Q: The target is a bacterial DUF559 domain-containing protein: MVSAEIILWSRLKNKQLKGLKFRRQYSIGNFVVDFYCPEFKLVIELDGMTHDNSENKDIKRQEFIESFGIKCLRFTNNNIYKELDKVLEFILNTLPPRPSATPPCKGGDK

The starting antibody Fv, with heavy (HC) and light (LC) chains each numbered sequentially, is: VH: EVQLVESGGGVVQPGGSLRLSCAASGFTLSINRMHWVRQAPGKGLEWVSVISSVDDSTYYADSVKGRFSISRDDSKNSLYLQMNSLRTEDTALYYCAKLFFPFHPGGISPSPYLDVWGQGTTVTVSS VL: QSVLTQPPSASGTPGQRVTISCSGSSSNSEKLPINWYQQLPGTAPKLLIYSNNKRPSGVPDRFSGSKSGTSASLAISGLQSEDEADYYCAAFDFSTGGVFGGGTKLTVL

The two are predicted to dock like this:
Amino acid sequence: MVSAEIILWSRLKNKQLKGLKFRRQYSIGNFVVDFYCPEFKLVIELDGMTHDNSENKDIKRQEFIESFGIKCLRFTNNNIYKELDKVLEFILNTLPPRPSATPPCKGGDK
Amino acid sequence: EVQLVESGGGVVQPGGSLRLSCAASGFTLSINRMHWVRQAPGKGLEWVSVISSVDDSTYYADSVKGRFSISRDDSKNSLYLQMNSLRTEDTALYYCAKLFFPFHPGGISPSPYLDVWGQGTTVTVSS
Amino acid sequence: QSVLTQPPSASGTPGQRVTISCSGSSSNSEKLPINWYQQLPGTAPKLLIYSNNKRPSGVPDRFSGSKSGTSASLAISGLQSEDEADYYCAAFDFSTGGVFGGGTKLTVL
């Protein structure tokens, strides 16, 4: 079974999702996040394992990351396995609107 | 203030072509799944086509597949339906509509539904 | 594609409870939730019920929905003259589109 992280990366890499640049395994302070989009300061995390959700640890991690003005989204592995297109559209709808009249640069750059 | 306005309808002979337009305001069309739905006179609603927000994939009802083409122009915030090889049974009021999906990460998501509809544009295919 | 079958008409008097059925095939209709739309004369459809039994904001609670297996039902209690309209059930797959029922014309007597 291909991991949820690899599946999501296959749809985010190379600016495939509406020209957004994502980085994998990005460091924010002492934490490594699954995916990060610098343009919009957006972190995406996959909950790769069922855990009891120690609320204080997850809350503290998220509060720390958000203290840098970074928005965090968290998805389950089942969201990726079963609802990937919804995940991708949800990511897009979370971002501020882009100017619709801006032409792409030569070579397909945003 | 969210609005969809269709245009481009008219009268055309069988075998002809017509291009419908749908202008969106109050939201960004390119990041939403957009649909065409039609309604023949005195008949019910029939789903026609959808274009994906994430990769521009398109899907069509069997009744129009191979004849109709959905597209969008992000710079004009507009959706299009190119209709070729028109038949009398394509006579209908054509609506564009925006899909809403109440996605709930980590839970069971409610069903998607078409939340914003235009007023429609009429296509008449007759000899 | 699945077919959603509705009765072509229904009627009731003010104050009564009316139900409108929606029957589908055993394949997609068992798995996809049912939405219901109201279409008043000369207007675009309006969502009444989504996800079988959920009401969007602004829809009166006298409208309710249910689904069991391949059968779904829209119920209208306390029927009012303004409820005279066409009603459609629908099933939408997020990725590939959907299907509408044939519609039910509700007459308020």

A: All structures and binding outcomes here are computed predictions that still need experimental confirmation.

Q: The first design has valine in place of HC Ser53 and serine in place of HC Pro102. Ser53 hydrogen-bonds to target Lys18 and Glu89, while Pro102 makes no steady contact. This would impair recognition of the target. True?

A: Not true; predicted recognition improves, making this the parent for further mutations. HC Val53 keeps the backbone bond to target Lys18 and rests against Glu89 without hydrogen-bonding to it. HC Arg33 gains packing on target Glu89 but loses its salt bridge to Asp85. Nonpolar packing may suit this spot, though neither mutation is tested alone.

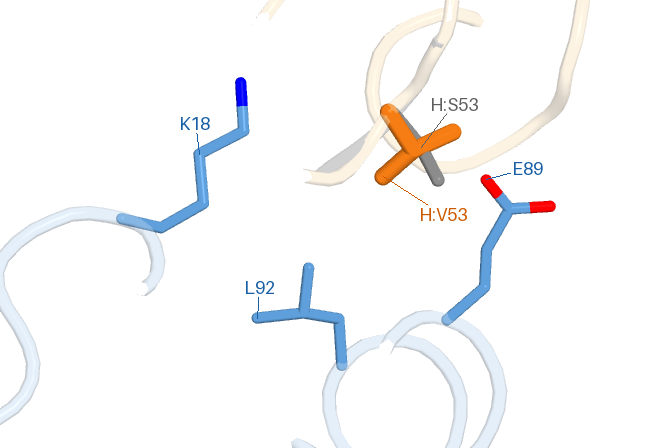
Valine in place of HC Ser53 near target Lys18, Glu89 and Leu92, with the old side chain gray, the new orange and target residues blue. The close-ups each come from a single predicted structure, whose polar contacts are dashed; a bond that most other predictions lack is treated as absent in the text.

Q: LC Phe94 lies against target Asp85, Lys86 and Glu89, and LC Ser95 grazes Asp85. Could glutamine in place of Phe94 and tyrosine in place of Ser95 boost binding?

A: No, they likely reduce it sharply. No reliable pose emerges, so losing the aromatic cover over this target helix is only a possible cause.

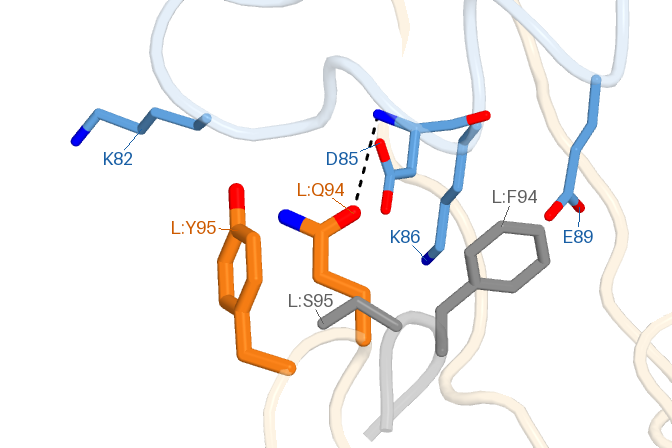
Glutamine and tyrosine at LC 94 and 95, near target Asp85, Lys86 and Glu89.

Q: HC Ile31 brushes target Asn93, and HC Val54 sits against target Leu17, Leu88 and Glu89. True or false: threonine in place of Ile31 and arginine in place of Val54 make a weaker binder.

A: True, it is predicted to be far weaker. Its placement is uncertain, but a long, charged arginine plausibly fits poorly among leucines.

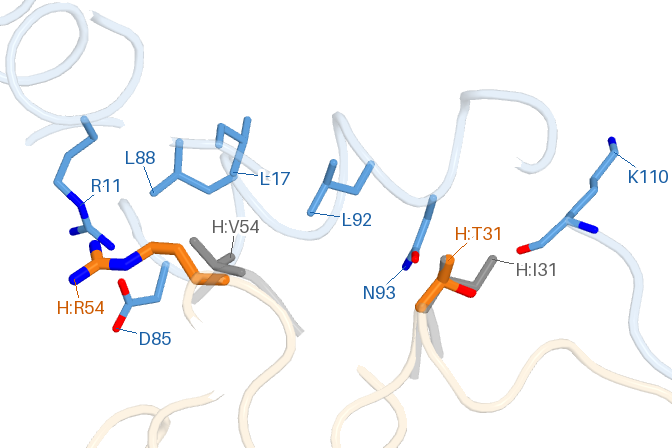
Threonine and arginine at HC 31 and 54, overlaid on the parent's pose near target Leu17, Leu88 and Asn93.

Q: Suppose tyrosine goes in place of HC Asp55, which skims target Arg11, and tryptophan in place of LC Phe94, which covers target Asp85, Lys86 and Glu89. Would that be an upgrade?

A: No, a large predicted downgrade. HC Tyr55 hydrogen-bonds to target Arg11 and meets Asp85, while LC Trp94 keeps target Lys86 and Glu89. However, the pose shifts and HC Phe103 loses target Glu83 and Lys86. The bulkier rings may gain local contacts at the expense of the wider fit.

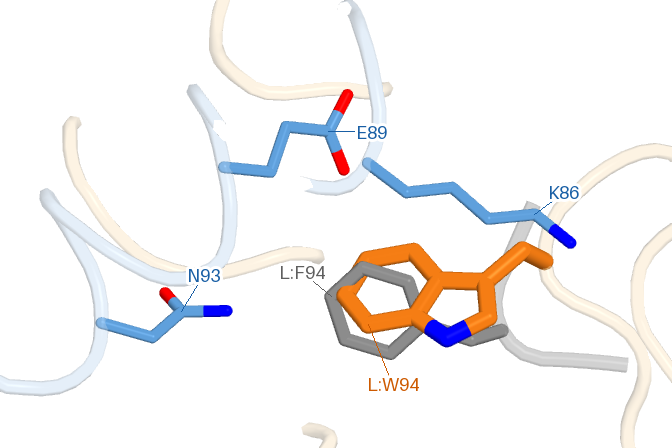
Tryptophan in place of LC Phe94 near target Lys86 and Glu89, with the parent overlaid on the new pose.

Q: What is the expected outcome of glutamate in place of HC Val54 and histidine in place of LC Ser95? The valine contacts target Leu17, Leu88 and Glu89; the serine just reaches Asp85.

A: Binding is likely impaired relative to the parent. HC Glu54 only grazes target Glu89, and LC His95 has no lasting contact. An acid probably suits neither the leucines nor the neighboring negative charge.

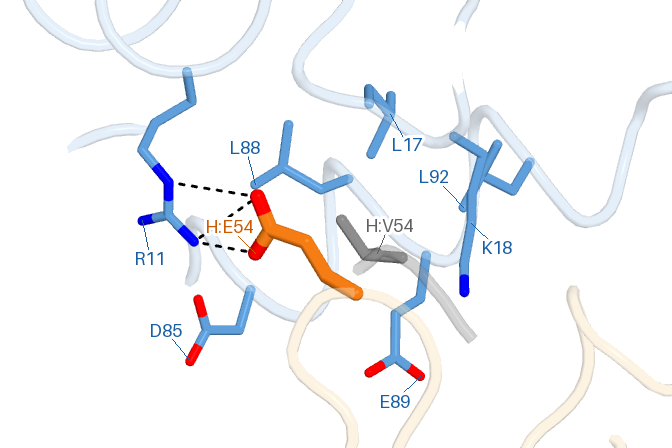
Glutamate in place of HC Val54 near target Leu17, Leu88 and Glu89.

Q: HC Leu99 has no steady contact, while HC Gly106 makes a backbone hydrogen bond to target Asn79. Does valine in place of Leu99, with aspartate in place of Gly106, hurt binding?

A: Yes, modelled binding suffers. The pose shifts, HC Val99 brushes target Asn93, HC Asp106 lacks the bond, and HC Pro105 leaves target Phe75. Glycine may permit a loop shape that aspartate disfavors.

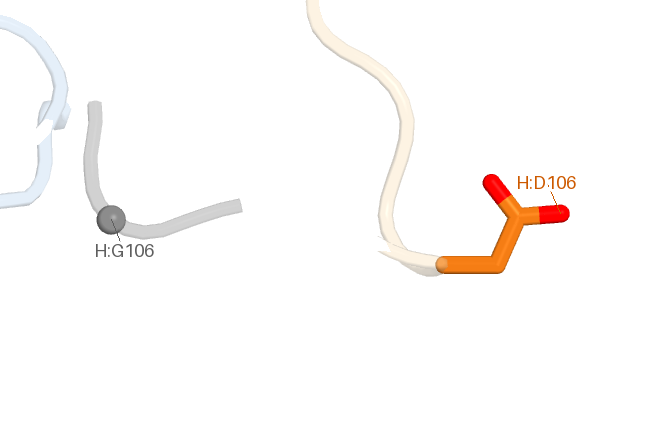
Aspartate in place of HC Gly106, with the parent overlaid on the new pose.

Q: HC Val54 touches target Leu17, Leu88 and Glu89, and HC Phe101 touches target Lys86 and Glu89. Isoleucine in place of Val54 and tyrosine in place of Phe101 would impair recognition. True?

A: True, predicted recognition is greatly impaired. HC Ile54 loses target Leu17, while HC Tyr101 keeps both partners. So small a change in contacts does not explain so large a drop.

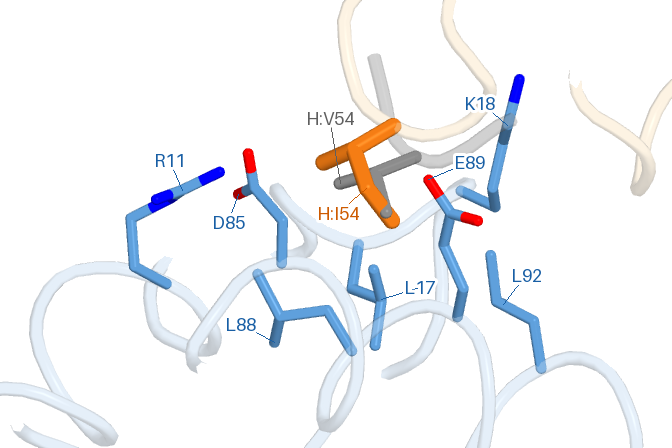
Isoleucine in place of HC Val54 near target Leu17, Leu88 and Glu89.

Q: Could tyrosine in place of HC Ile31 and leucine in place of HC Val54 boost binding? The isoleucine only skims target Asn93; the valine meets Leu17, Leu88 and Glu89.

A: Yes, they likely boost it, and this design becomes the parent. In a shifted pose, HC Tyr31 lies against target Lys18, Leu92 and Leu95 and makes a backbone hydrogen bond to Asn93. HC Leu54 contacts target Asp85, Leu88 and Glu89, and HC Asn32 gains a bond to target Asn93, although HC Pro105 leaves target Phe75. The ring plausibly fills a largely nonpolar patch, but the gain belongs to the pair.

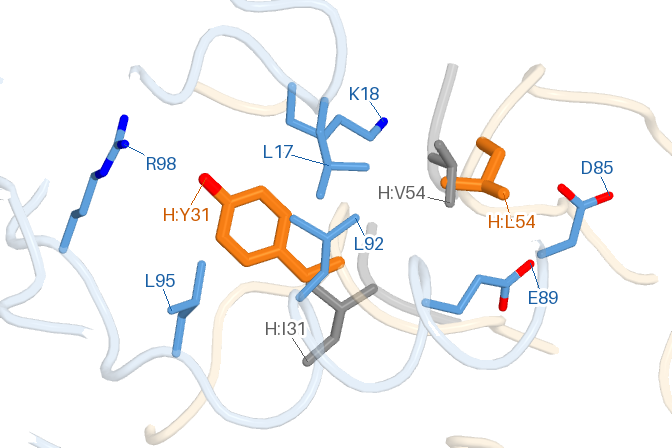
Tyrosine and leucine at HC 31 and 54, near target Lys18, Glu89, Leu92 and Leu95.

Q: HC Tyr31 now holds that patch, and HC Phe103 nestles among target Phe75, Asn79, Lys86, Val87 and Phe90. True or false: glycine in place of Tyr31 and tyrosine in place of Phe103 weaken the binder.

A: True, it becomes much weaker in the prediction. HC Gly31 makes only glancing contacts. HC Tyr103 hydrogen-bonds to the backbone of target Arg74 and keeps Phe75 and Phe90, but loses the rest. Removing one ring and adding a hydroxyl to another may disturb both patches.

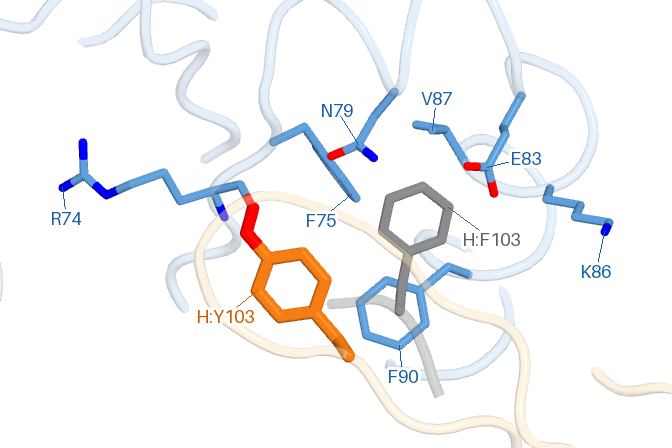
Tyrosine in place of HC Phe103 near target Arg74, Phe75 and Phe90.

Q: Suppose aspartate goes in place of HC Thr28, which grazes target Pro96, Pro97 and Arg98, and leucine in place of HC Tyr31, which engages target Lys18, Leu92, Asn93 and Leu95. Is that an upgrade?

A: No, a computed downgrade. HC Asp28 finds no steady partner. HC Leu31 keeps the packing but lacks the backbone bond to target Asn93, suggesting that nonpolar contact alone may not replace tyrosine.

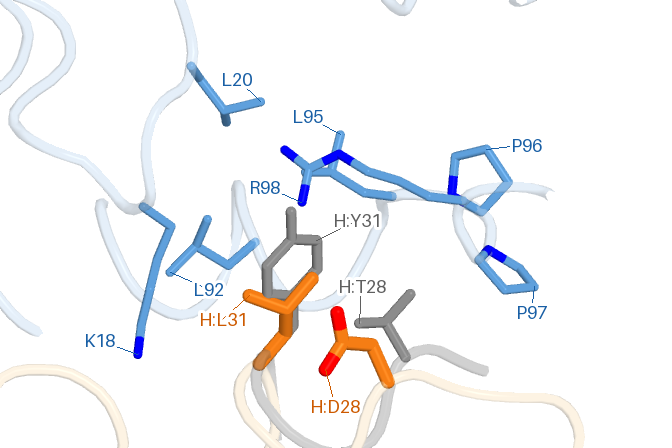
Aspartate and leucine at HC 28 and 31, near target Lys18, Leu92, Leu95 and Arg98.

Q: What is expected from serine in place of HC Asp56 and isoleucine in place of HC Gly107? The old residues lightly touch target Lys18 and Asn79, respectively.

A: Binding is likely comparable, and the parent stays. Neither new residue holds a contact, though HC Pro110 now meets target Lys86. Both positions seem peripheral enough to tolerate these mutations.

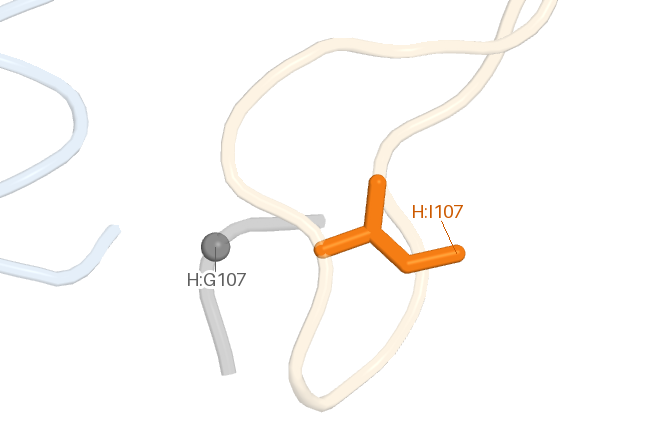
Isoleucine in place of HC Gly107, with the parent overlaid on the new pose.

Q: HC Leu54 rests on target Asp85, Leu88 and Glu89, and HC Gly107 brushes target Asn79. Does valine in place of Leu54, with proline in place of Gly107, hurt binding?

A: Yes, it is predicted to. HC Val54 does not reach target Asp85, HC Pro107 has no stable contact, and HC Asn32 loses its bond to target Asn93. Shorter reach or a stiffer loop could be responsible.

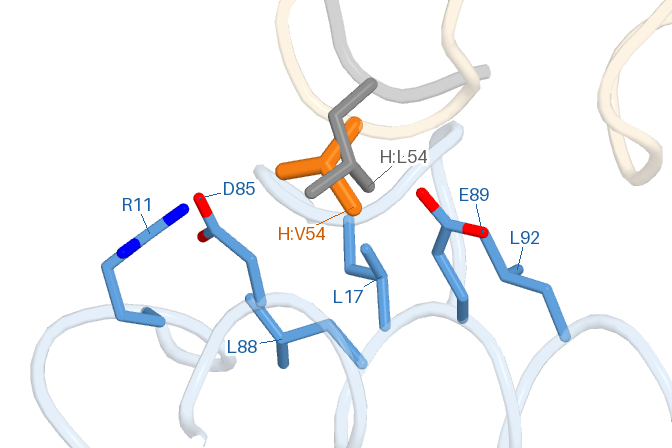
Valine in place of HC Leu54 near target Asp85, Leu88 and Glu89.

Q: HC Tyr31 covers target Lys18, Leu92 and Leu95, and HC Val53 contacts target Lys18 and Glu89. Threonine in place of Tyr31 and serine in place of Val53 would impair recognition. True?

A: True, modelled recognition falls steeply. HC Thr31 keeps only target Leu92 and a backbone bond with Asn93, while HC Asn32 loses its bond. HC Ser52 and Ser53 both hydrogen-bond to target Glu89, but these bonds apparently cannot repay the losses, perhaps because water competes for them.

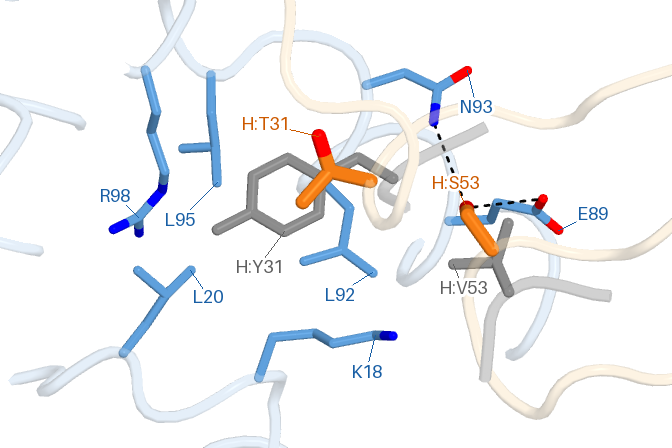
Threonine and serine at HC 31 and 53, near target Lys18, Glu89, Leu92 and Asn93.

Q: Starting from those same parent contacts, could leucine in place of HC Tyr31 and alanine in place of HC Val53 boost binding?

A: No, they likely reduce it. The pose shifts, HC Leu31 keeps target Lys18 and Leu95 but misses Leu92, and both bonds to target Asn93 disappear. HC Ala53 makes backbone bonds to target Lys18 and Glu89 without packing. Despite new contacts elsewhere, the smaller side chains probably fit less snugly.

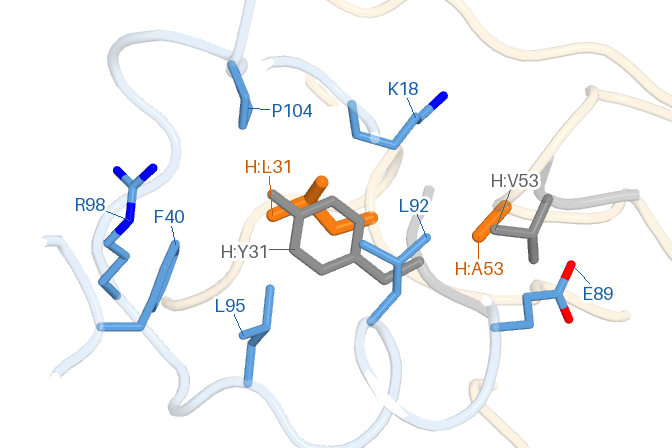
Leucine and alanine at HC 31 and 53, near target Lys18, Glu89, Leu92 and Leu95.

Q: HC Tyr31 spans target Lys18, Leu92, Asn93 and Leu95, while HC Ile108 just reaches target Glu83. True or false: isoleucine in place of Tyr31 and aspartate in place of Ile108 make a weaker binder.

A: True, weaker binding is expected. HC Ile31 retains only target Leu92, and HC Asp108 has no steady contact. Isoleucine seems to lack the ring's reach, and an acid near target Glu83 may also be unfavorable.

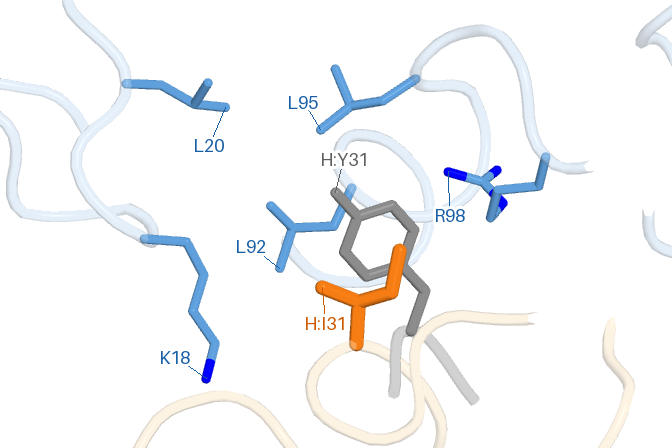
Isoleucine in place of HC Tyr31 near target Lys18, Leu92 and Leu95.

Q: Suppose aspartate goes in place of HC Thr28, which skims target Pro96 through Arg98, and serine in place of HC Val53, which meets target Lys18 and Glu89. Would that be an upgrade?

A: No, the prediction is a downgrade. HC Asp28 only grazes target Arg98. HC Ser53 trades packing on target Glu89 for a hydrogen bond, and HC Tyr31 loses its bond to target Asn93. This fits a preference for valine, though the aspartate may share the blame.

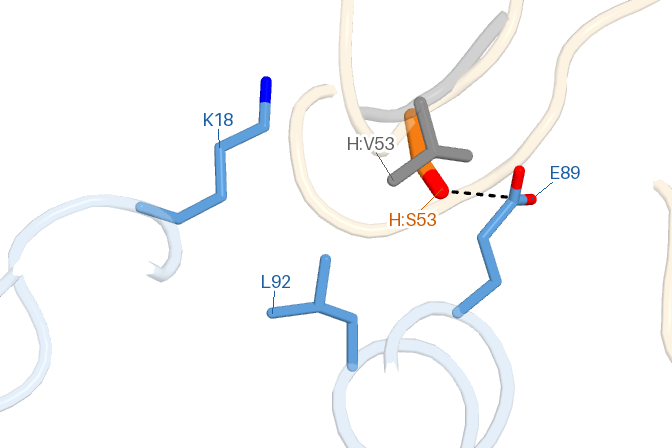
Serine in place of HC Val53 near target Lys18, Glu89 and Leu92.

Q: What is the expected outcome of glutamine in place of HC Tyr31 and serine in place of HC Asn32? Both old residues hydrogen-bond to target Asn93, and the ring covers Lys18, Leu92 and Leu95.

A: Binding is likely far poorer than the parent's. HC Ser32 preserves its bond, but HC Gln31 touches only target Leu92, pointing to the missing ring as the probable cost.

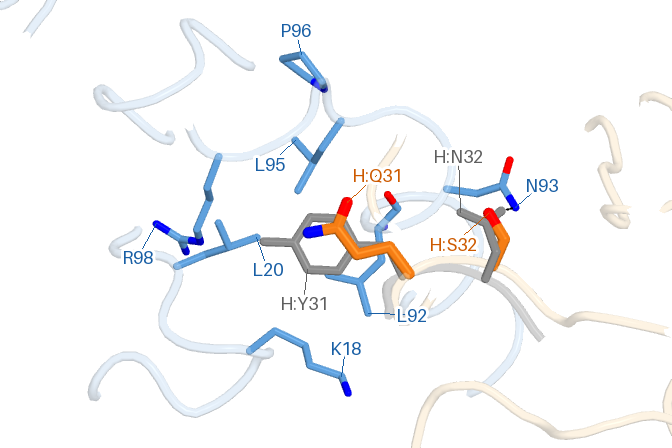
Glutamine and serine at HC 31 and 32, near target Lys18, Leu92, Asn93 and Leu95.

Q: Which design comes out best overall?

A: The parent carrying HC Tyr31, Val53, Leu54 and Ser102, which has a confidently modelled interface and is predicted to bind far better than the start: VH: EVQLVESGGGVVQPGGSLRLSCAASGFTLSYNRMHWVRQAPGKGLEWVSVISVLDDSTYYADSVKGRFSISRDDSKNSLYLQMNSLRTEDTALYYCAKLFFSFHPGGISPSPYLDVWGQGTTVTVSS VL: QSVLTQPPSASGTPGQRVTISCSGSSSNSEKLPINWYQQLPGTAPKLLIYSNNKRPSGVPDRFSGSKSGTSASLAISGLQSEDEADYYCAAFDFSTGGVFGGGTKLTVL

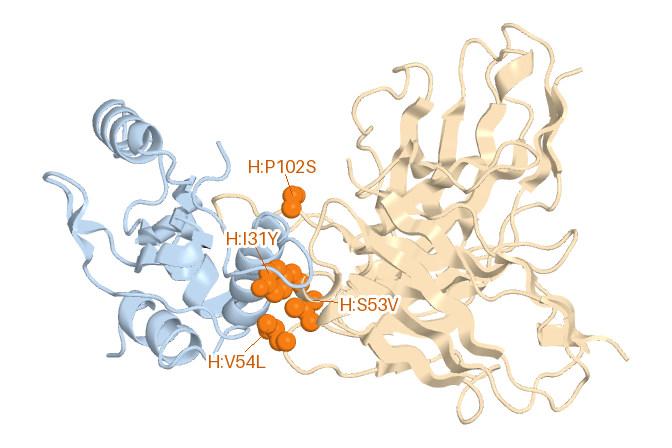
The final complex, with the target pale blue, the binder pale orange and side chains that differ from the start as orange spheres.

Q: What does this target want from a binder?

A: The predictions favor aromatic and aliphatic packing along the target helix from Asp85 to Asn93, even against charged residues, whose side chains also offer carbon surface. They favor tyrosine at HC 31 over target Lys18, Leu92 and Leu95, valine at HC 53 against target Glu89, and leucine at HC 54 beside target Leu88. Phenylalanines at HC 101, HC 103 and LC 94 surround target Lys86, with HC Phe103 also reaching target Phe75 and Phe90. Polar support comes from HC Asn32 bonding to target Asn93 and HC Arg33 pairing with target Glu89.

They disfavor designs with smaller residues at HC 31 or 53, charge at HC 54, aspartate at HC 106, or replacements for those phenylalanines, even aromatic ones. Extra hydrogen bonds do not appear to make up for lost packing. Because the mutations come in pairs, each single-position preference remains an inference.